Substitutions in a nanobody against a hydrogenase formation chaperone

A phenylalanine on a target loop sits among the side chains of a 124-residue nanobody, the binder. The target is a HypC/HybG/HupF family hydrogenase formation chaperone from Lachnospiraceae. All structures and binding outcomes here are computed, and none is measured.

Target sequence: MCSCLGKTPKGGEIMCIAVPGRVIAVYQEKARVSIWGIEEEINIIFLEDVKVGEWVLIHTGYAIGKIEEQSAKEAQAFLKSLGEH

Starting binder: QVQLQESGGGLVQAGGSLKLSCTASGLTSNIHIMGWFRQIARKKREFVASIVVINGLTNYLDSVKGRFIISRDDAKNTLYLQMNSLKPEDTAVYYCAAVALEYSGNRVKAREYWGQGTQVTVSS

The predicted pose of the binder on its target:
């Protein structure tokens, strides 16, 4: 679920290693993305053909995969529920 | 504080296969992402494949999907690229890359490390 957004091996807890973000702007090897409404600059060297409006998974400041919008929004909701404790 | 060394390049006929290796040394426990890039003469460096260390998630350049396979041996700190059905268009210098976290006081930053490259030449 949350490690790509998946679960860690540790039972009973979910440790998320990647967060979704929506691409706002693209320039060469970087992109500006919106994460929870906050804009961040991330590196996209590990992806091909990133476009504005796409959703990407971000790990350690790097985009590591593309994700469909519905899945990204579900992941955002899940991650928000973990951080409210 | 990560060093990367590629090997396995060489000359091969079209349709053939090669397996590239990239051995990481130094502070390798902090590596989070590894990947392969290539540079064709007089062109920009091109992404080929990547792997996320913790969960094995992979991504590929569309033109190599189904022909190239990235994998990693955690025990040996070695990244591989199995290249099958090679085409003359795959001729390039192939580079290994790693993204590692570096800690300085209370801050953490990601840093890129690159190998020196290994030549792959595919003859028709």

Numbering runs sequentially along each chain, without an antibody scheme. That phenylalanine, target Phe46, meets binder framework residues Phe37 and Phe47, along with Ile33, Ser50 and Val99 from the binding loops CDR1, CDR2 and CDR3. Each trial alters the parent, meaning the best design so far.

Trial 1. Binder Gly35 grazes target Phe46, while binder Glu112 hydrogen-bonds to target Asn43 and Tyr62. Which way does binding move with G35N and E112Q?

Prediction: Downward, and the parent stays. The variant has no reliable placement on the target. Asparagine may crowd Phe46, or glutamine may make poorer hydrogen bonds, but the effects cannot be separated.

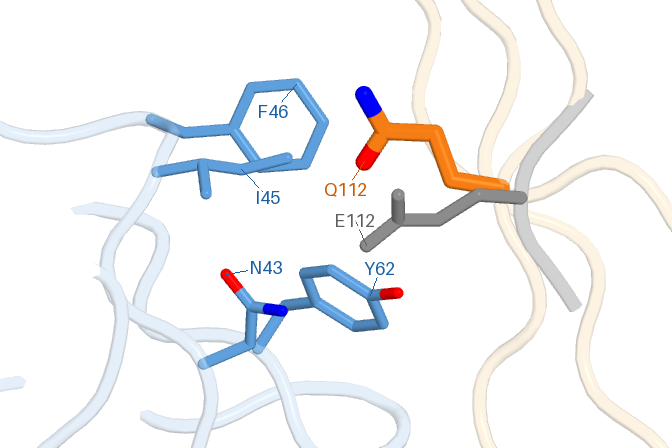
E112Q overlaid on the parent's pose near target Asn43 and Tyr62, with the old side chain gray, the new one orange and target residues blue. Each close-up shows one of several predicted models, with close polar atoms joined by dashes; some don't hold up in repeat predictions, and the text doesn't count them.

Trial 2. Binder Asn55, in CDR2, brushes target Ile17. Does N55K reduce affinity?

Prediction: Yes, affinity seems to decrease. The binding geometry becomes uncertain, and so faint an original contact does little to explain the loss.

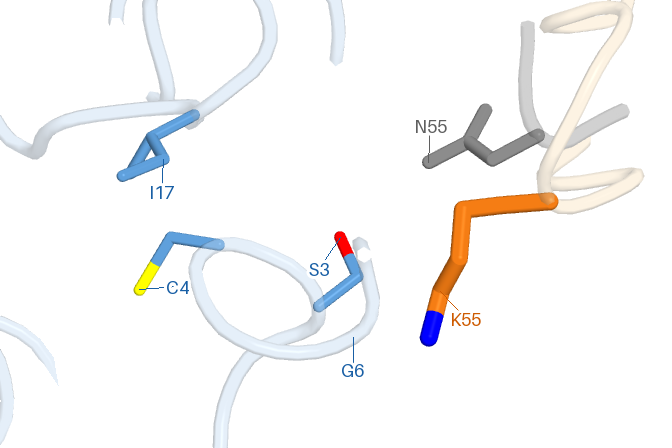
N55K near target Ser3, Cys4 and Ile17.

Trial 3. Binder Asn59, in CDR2, hydrogen-bonds to the backbone of target Phe46. Would you expect N59D to help the binder engage?

Prediction: No, it should hinder engagement, and no dependable pose emerges. Aspartate keeps the size but loses the amide's hydrogen-bond donor and adds a negative charge, either of which may suit this target loop poorly.

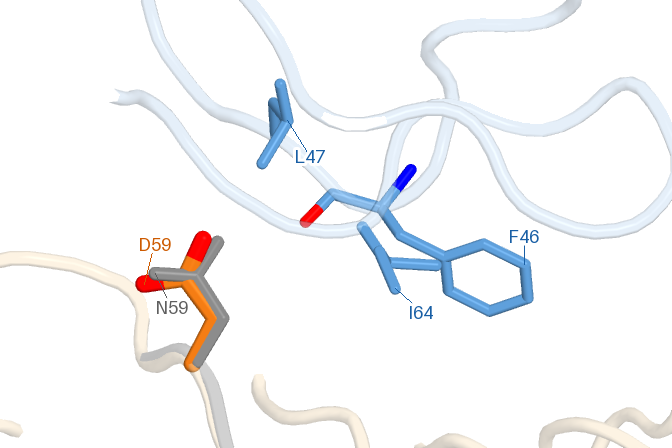
N59D overlaid on the parent's pose near target Phe46 and Leu47.

Trial 4. Binder Gly35, in CDR1, lies just within reach of target Phe46. Does G35D make this a weaker binder?

Prediction: Yes, weaker, with no clear placement. Both replacements tried here add polar bulk, which suggests that glycine leaves room the target's ring needs.

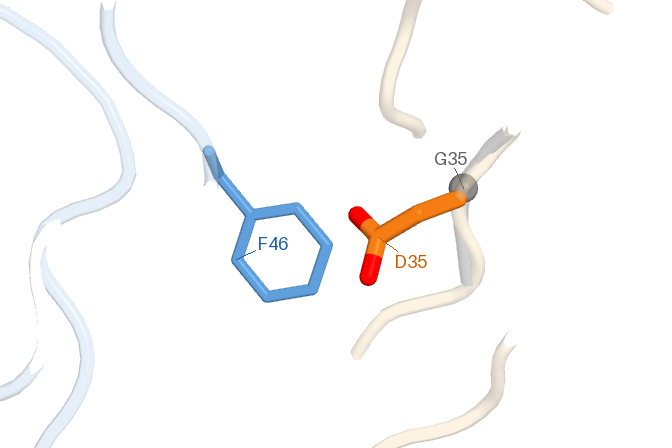
G35D overlaid on the parent's pose beside target Phe46.

Trial 5. Binder Ile33 rests against target Phe46, His59, Tyr62 and Ile64, and its neighbour Met34 grazes Phe46. Binder Leu101 meets target Thr60, and binder Glu112 bonds to target Asn43 and Tyr62. Do I33M, M34V, L101S and E112S help or harm binding?

Prediction: They harm it. The pose is unresolved. Serine at 112 is probably too short to keep glutamate's hydrogen bonds, though any of the four could contribute.

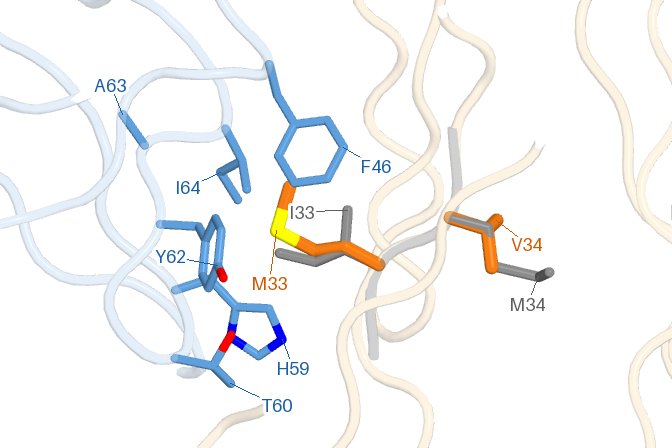
I33M and M34V overlaid on the parent's pose near target Phe46, His59 and Tyr62.

Trial 6. In the binder's CDR3, Leu101 leans on target Thr60, while Val108 has no lasting contact. Do L101E and V108L weaken or strengthen the grip?

Prediction: They strengthen it greatly, and this variant becomes the parent. Glu101 keeps the Thr60 contact and hydrogen-bonds to target His59, while Leu108 only skims Thr60. Binder Phe47, Ile54 and Ala110 gain packing on target Glu48, Met15 and Tyr62, respectively, though binder His32 and Ile33 lose some contacts. Glutamate plausibly suits this polar patch better than leucine, but the gain belongs to the pair.

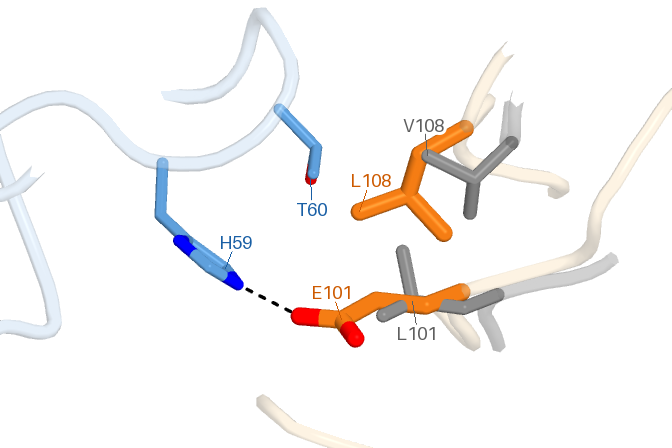
L101E and V108L near target His59 and Thr60.

Trial 7. Binder Ser50 and Asn59 now hydrogen-bond to the target backbone at Phe46 and Glu48, respectively. Which way does binding move with S50I and N59K?

Prediction: Sharply downward. The binder shifts, with Ile50 against target Phe46 and Ile64, and Lys59 against target Leu47 and Gly65. Both backbone bonds disappear, and the bulkier side chains apparently cannot make up for them through packing.

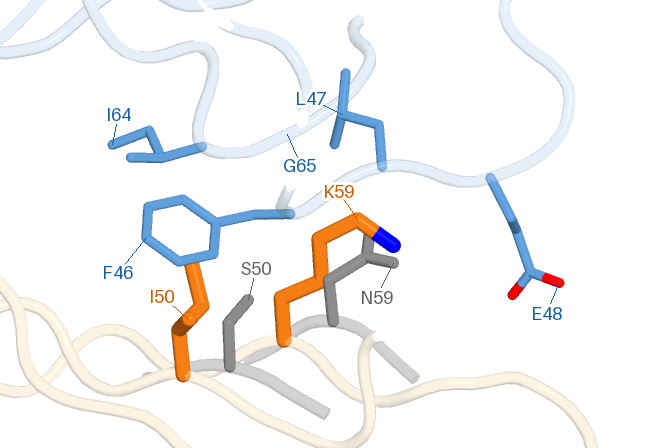
S50I and N59K near target Phe46, Leu47 and Glu48.

Trial 8. Binder His32, in CDR1, lies against target His59 and hydrogen-bonds to target Thr60. Does H32E reduce affinity?

Prediction: No, affinity seems to increase, and H32E is carried forward. Glu32 hydrogen-bonds to His59. Binder Ile33 regains target His59 and Tyr62, and binder Asn59 takes over from Ser50 in bonding to the target Phe46 backbone. A carboxylate is probably a better partner for the target's histidine than another histidine is.

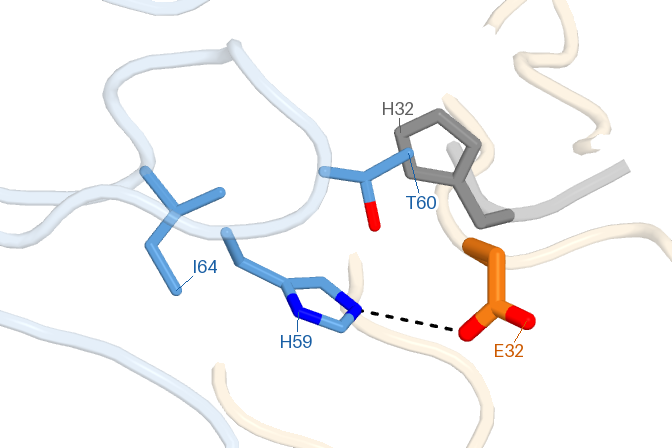
H32E near target His59 and Thr60.

Trial 9. Binder Leu57 contacts target Ile64, and binder Asn55 brushes target Ser3, Cys4 and Ile17. In CDR3, Ala110 grazes target Thr60 and Tyr62, while Asn106 has no regular partner. Would you expect N55S, L57Y, N106G and A110V to help engagement?

Prediction: Yes, they should help, and all four enter the parent. Tyr57 spreads across target Leu57, Ile64 and Gly65, and Val110 settles against Thr60 and Tyr62. Ser55 only skims Ile17, Gly106 stays clear, and binder Arg45 gains a salt bridge to target Glu29. Fuller coverage of the target's strands is a likely reason, though no substitution is isolated.

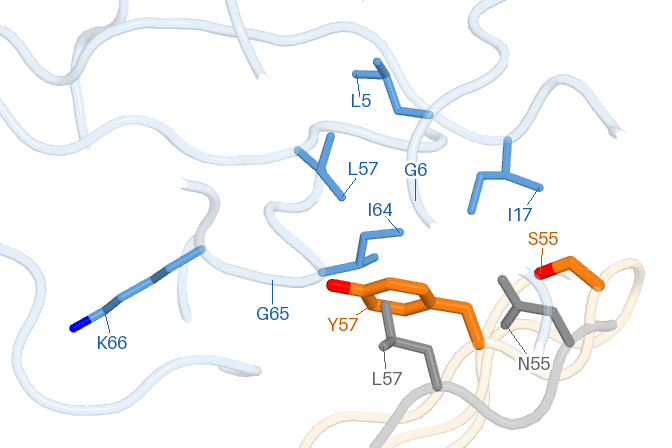
L57Y and N55S near target Ile17, Leu57, Ile64 and Gly65.

Trial 10. Binder Ile33 contacts target Phe46, His59 and Tyr62. In CDR2, Ser50 also meets Phe46, Ile54 grazes target Ile17, and Gly56 has no lasting contact. Do I33W, S50I, I54M and G56T make a weaker binder?

Prediction: Yes, much weaker, without a trustworthy pose. Tryptophan and isoleucine may overfill the space around Phe46. S50I appears in both this loss and trial 7, but never alone.

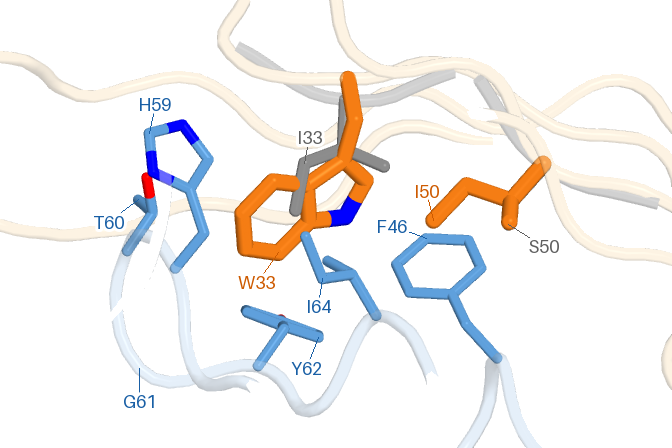
I33W and S50I overlaid on the parent's pose near target Phe46, His59 and Tyr62.

Trial 11. Binder Glu32 bonds to target His59, and binder Glu112 to target Asn43 and Tyr62. Binder Ile33 sits against target Phe46, His59 and Tyr62, while binder Gly56 is free. Do E32H, I33Y, G56L and E112V help or harm binding?

Prediction: They harm it badly, leaving the placement uncertain. The set undoes the favorable H32E, removes the hydrogen-bonding group at 112 and may crowd position 33, so several causes are plausible.

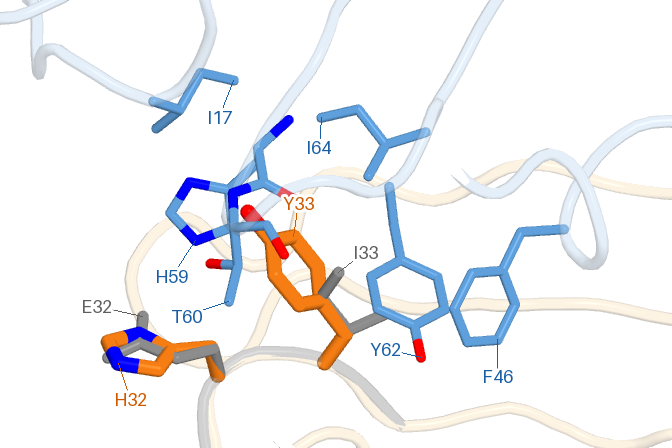
I33Y and E32H overlaid on the parent's pose near target Phe46, His59 and Thr60.

Trial 12. Binder Asn30, in CDR1, makes no persistent contact with the target. Does N30S weaken or strengthen the grip?

Prediction: Neither, the grip is essentially unchanged, and the parent stays. Serine finds no partner either, as fits a position outside the interface.

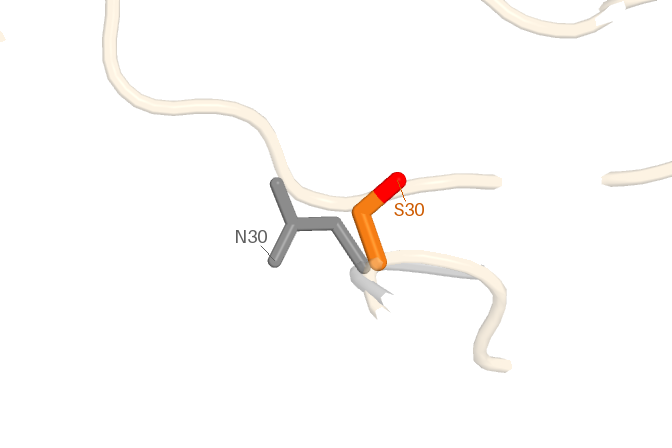
N30S, with no target residue close enough to draw.

Trial 13. Binder Tyr57 covers target Leu57, Ile64 and Gly65, and binder Val110 meets target Thr60 and Tyr62. Which way does binding move with Y57F and V110T?

Prediction: It stays about flat, so neither is kept. Phe57 covers the same residues, while Thr110 touches its partners more lightly. Similar shapes probably make both swaps tolerable.

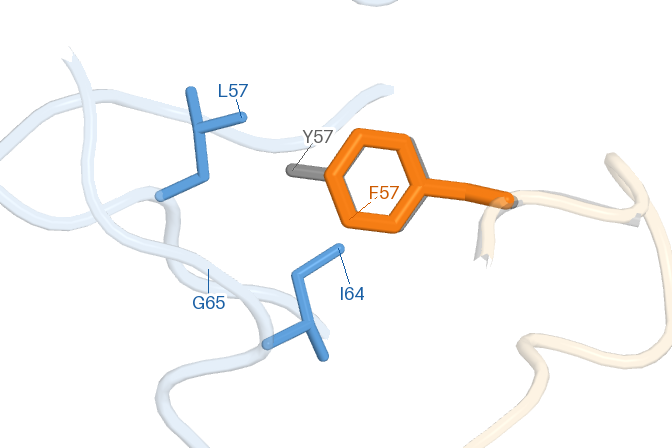
Y57F near target Leu57, Ile64 and Gly65, with the parent overlaid on the variant's pose.

Trial 14. Binder Ser55 skims target Ile17, and binder Glu101 rests on target Thr60. Do S55V and E101H reduce affinity?

Prediction: No, affinity seems steady, and the parent is retained. Val55 packs against target Glu13 and Ile17, while His101 only brushes Thr60. A small gain may offset a small loss, or both may be neutral.

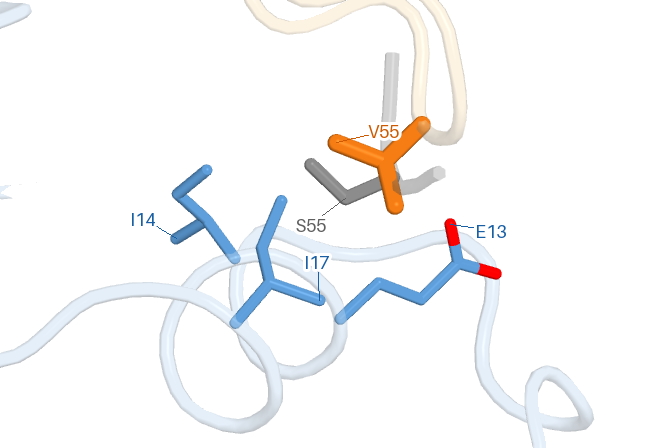
S55V near target Glu13, Ile14 and Ile17.

Trial 15. Binder Glu101, in CDR3, lies against target Thr60. Would you expect E101I to help engagement?

Prediction: No, it should hinder engagement severely. Ile101 still contacts Thr60, so the contacts alone do not explain the drop. Together with trials 6 and 14, it suggests that this spot prefers a polar side chain to a hydrocarbon one.

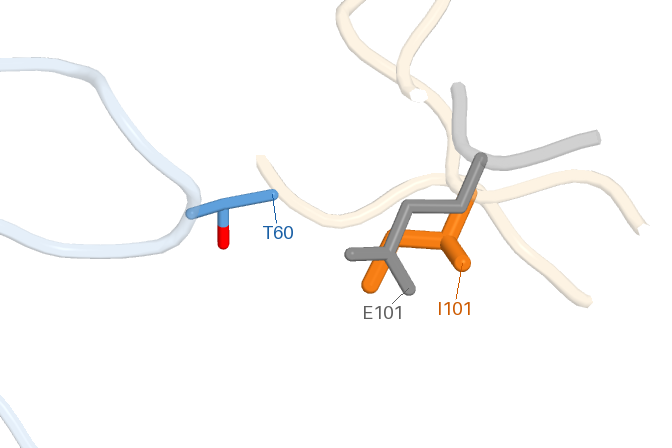
E101I beside target Thr60.

Trial 16. Binder Ile54 grazes target Ile17, and binder Glu101 meets target Thr60. Do I54A and E101D make a weaker binder?

Prediction: No, binding is about the same, and the parent stands. Ala54 brushes target Ile14, Asp101 skims Thr60, and binder Ser55 picks up target Cys16. Polarity may matter more than reach at 101, and bulk at 54 seems dispensable.

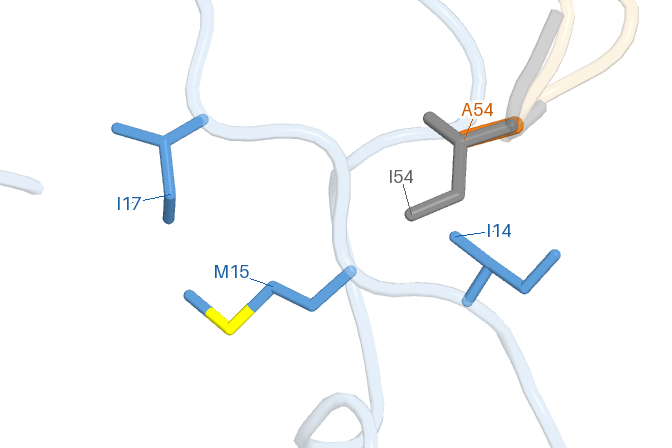
I54A near target Ile14, Met15 and Ile17.

Trial 17. Binder Tyr57, in CDR2, lies across target Leu57, Ile64 and Gly65. Does Y57F alone help or harm binding?

Prediction: Neither, really, so tyrosine stays. Phenylalanine preserves those contacts, implying that the ring does the work on this nonpolar surface and the hydroxyl adds little.

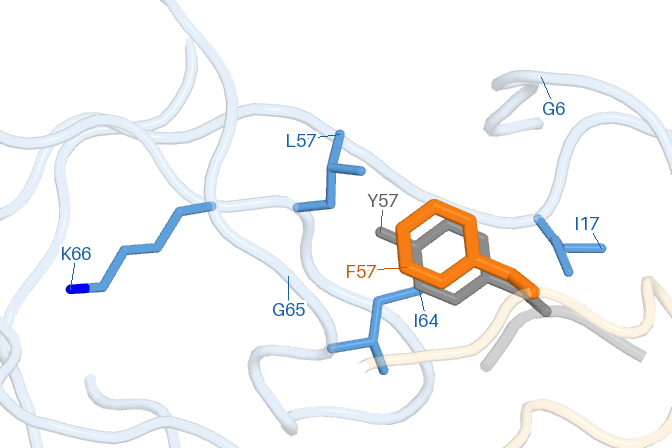
Y57F near target Leu57, Ile64 and Gly65.

Trial 18. Binder Tyr57 covers the patch around target Ile64, and binder Val110 rests on target Thr60 and Tyr62. Do Y57S and V110L weaken or strengthen the grip?

Prediction: They weaken it greatly, and no reliable pose remains. Serine gives up the ring's broad surface, and leucine may be too long for valine's place. Either could be responsible.

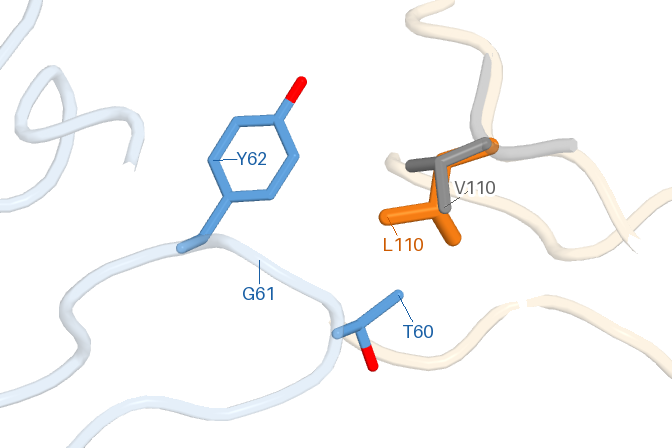
V110L overlaid on the parent's pose near target Thr60, Gly61 and Tyr62.

Trial 19. Binder Val99, in CDR3, contacts target Phe46 and Tyr62. Which way does binding move with V99A?

Prediction: Steeply downward. Ala99 still reaches both residues, but its lone methyl group probably fills the space beside their rings less snugly than valine's branched side chain.

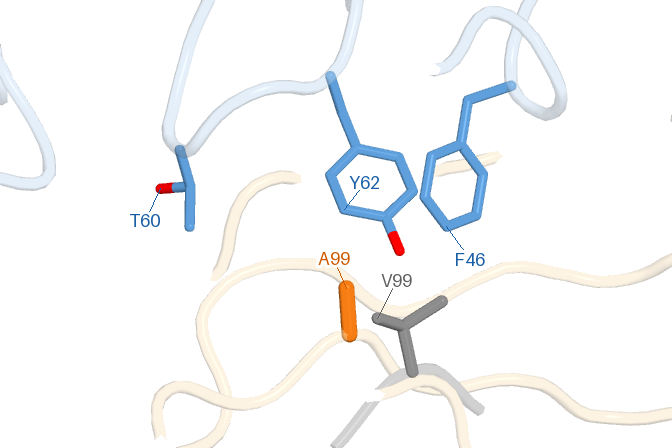
V99A near target Phe46, Thr60 and Tyr62.

The best design overall is the parent from trial 9, carrying H32E, N55S, L57Y, L101E, N106G, V108L and A110V. It is predicted to bind far better than the start, with a confidently modelled interface.

Final binder: QVQLQESGGGLVQAGGSLKLSCTASGLTSNIEIMGWFRQIARKKREFVASIVVISGYTNYLDSVKGRFIISRDDAKNTLYLQMNSLKPEDTAVYYCAAVAEEYSGGRLKVREYWGQGTQVTVSS

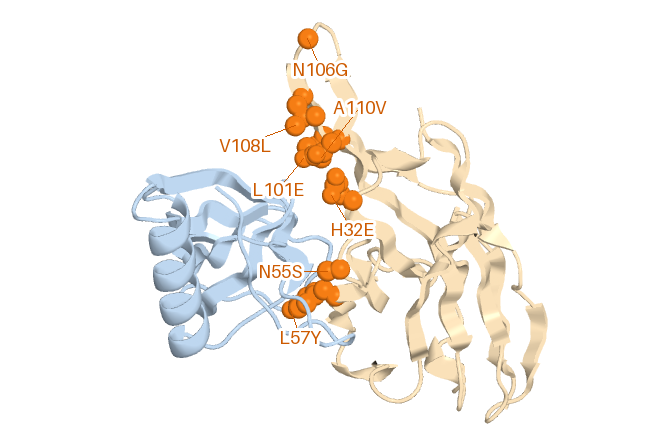
The whole final complex, with the target pale blue, the binder pale orange and side chains that differ from the start as orange spheres.

The predictions favor a close nonpolar fit around target Phe46 and Tyr62. Binder Ile33 and Val99 touch both, with the evidence clearest for valine. Framework Phe37 and Phe47 also flank Phe46, though neither is varied. Beside the same target loop, the predictions favor keeping binder Gly35 and Ser50 small and Asn59 available for a backbone hydrogen bond.

Further out, they favor an aromatic ring at binder position 57 over target Ile64, a valine-sized residue at 110, and polar partners for the target's polar groups: binder Glu32 for His59, binder Glu101 near Thr60, and binder Glu112 for Asn43 and Tyr62. Aspartate and histidine also appear tolerable at 101, and binder positions 30 and 54 seem forgiving.

The clearest things to avoid in the binder are aspartate at 35 or 59, lysine at 55, alanine at 99 and isoleucine at 101, each predicted to weaken binding alone. Extra bulk at 33 or 50, serine at 57 and replacement of Glu112 also look unfavorable, though that evidence comes only from combined substitutions.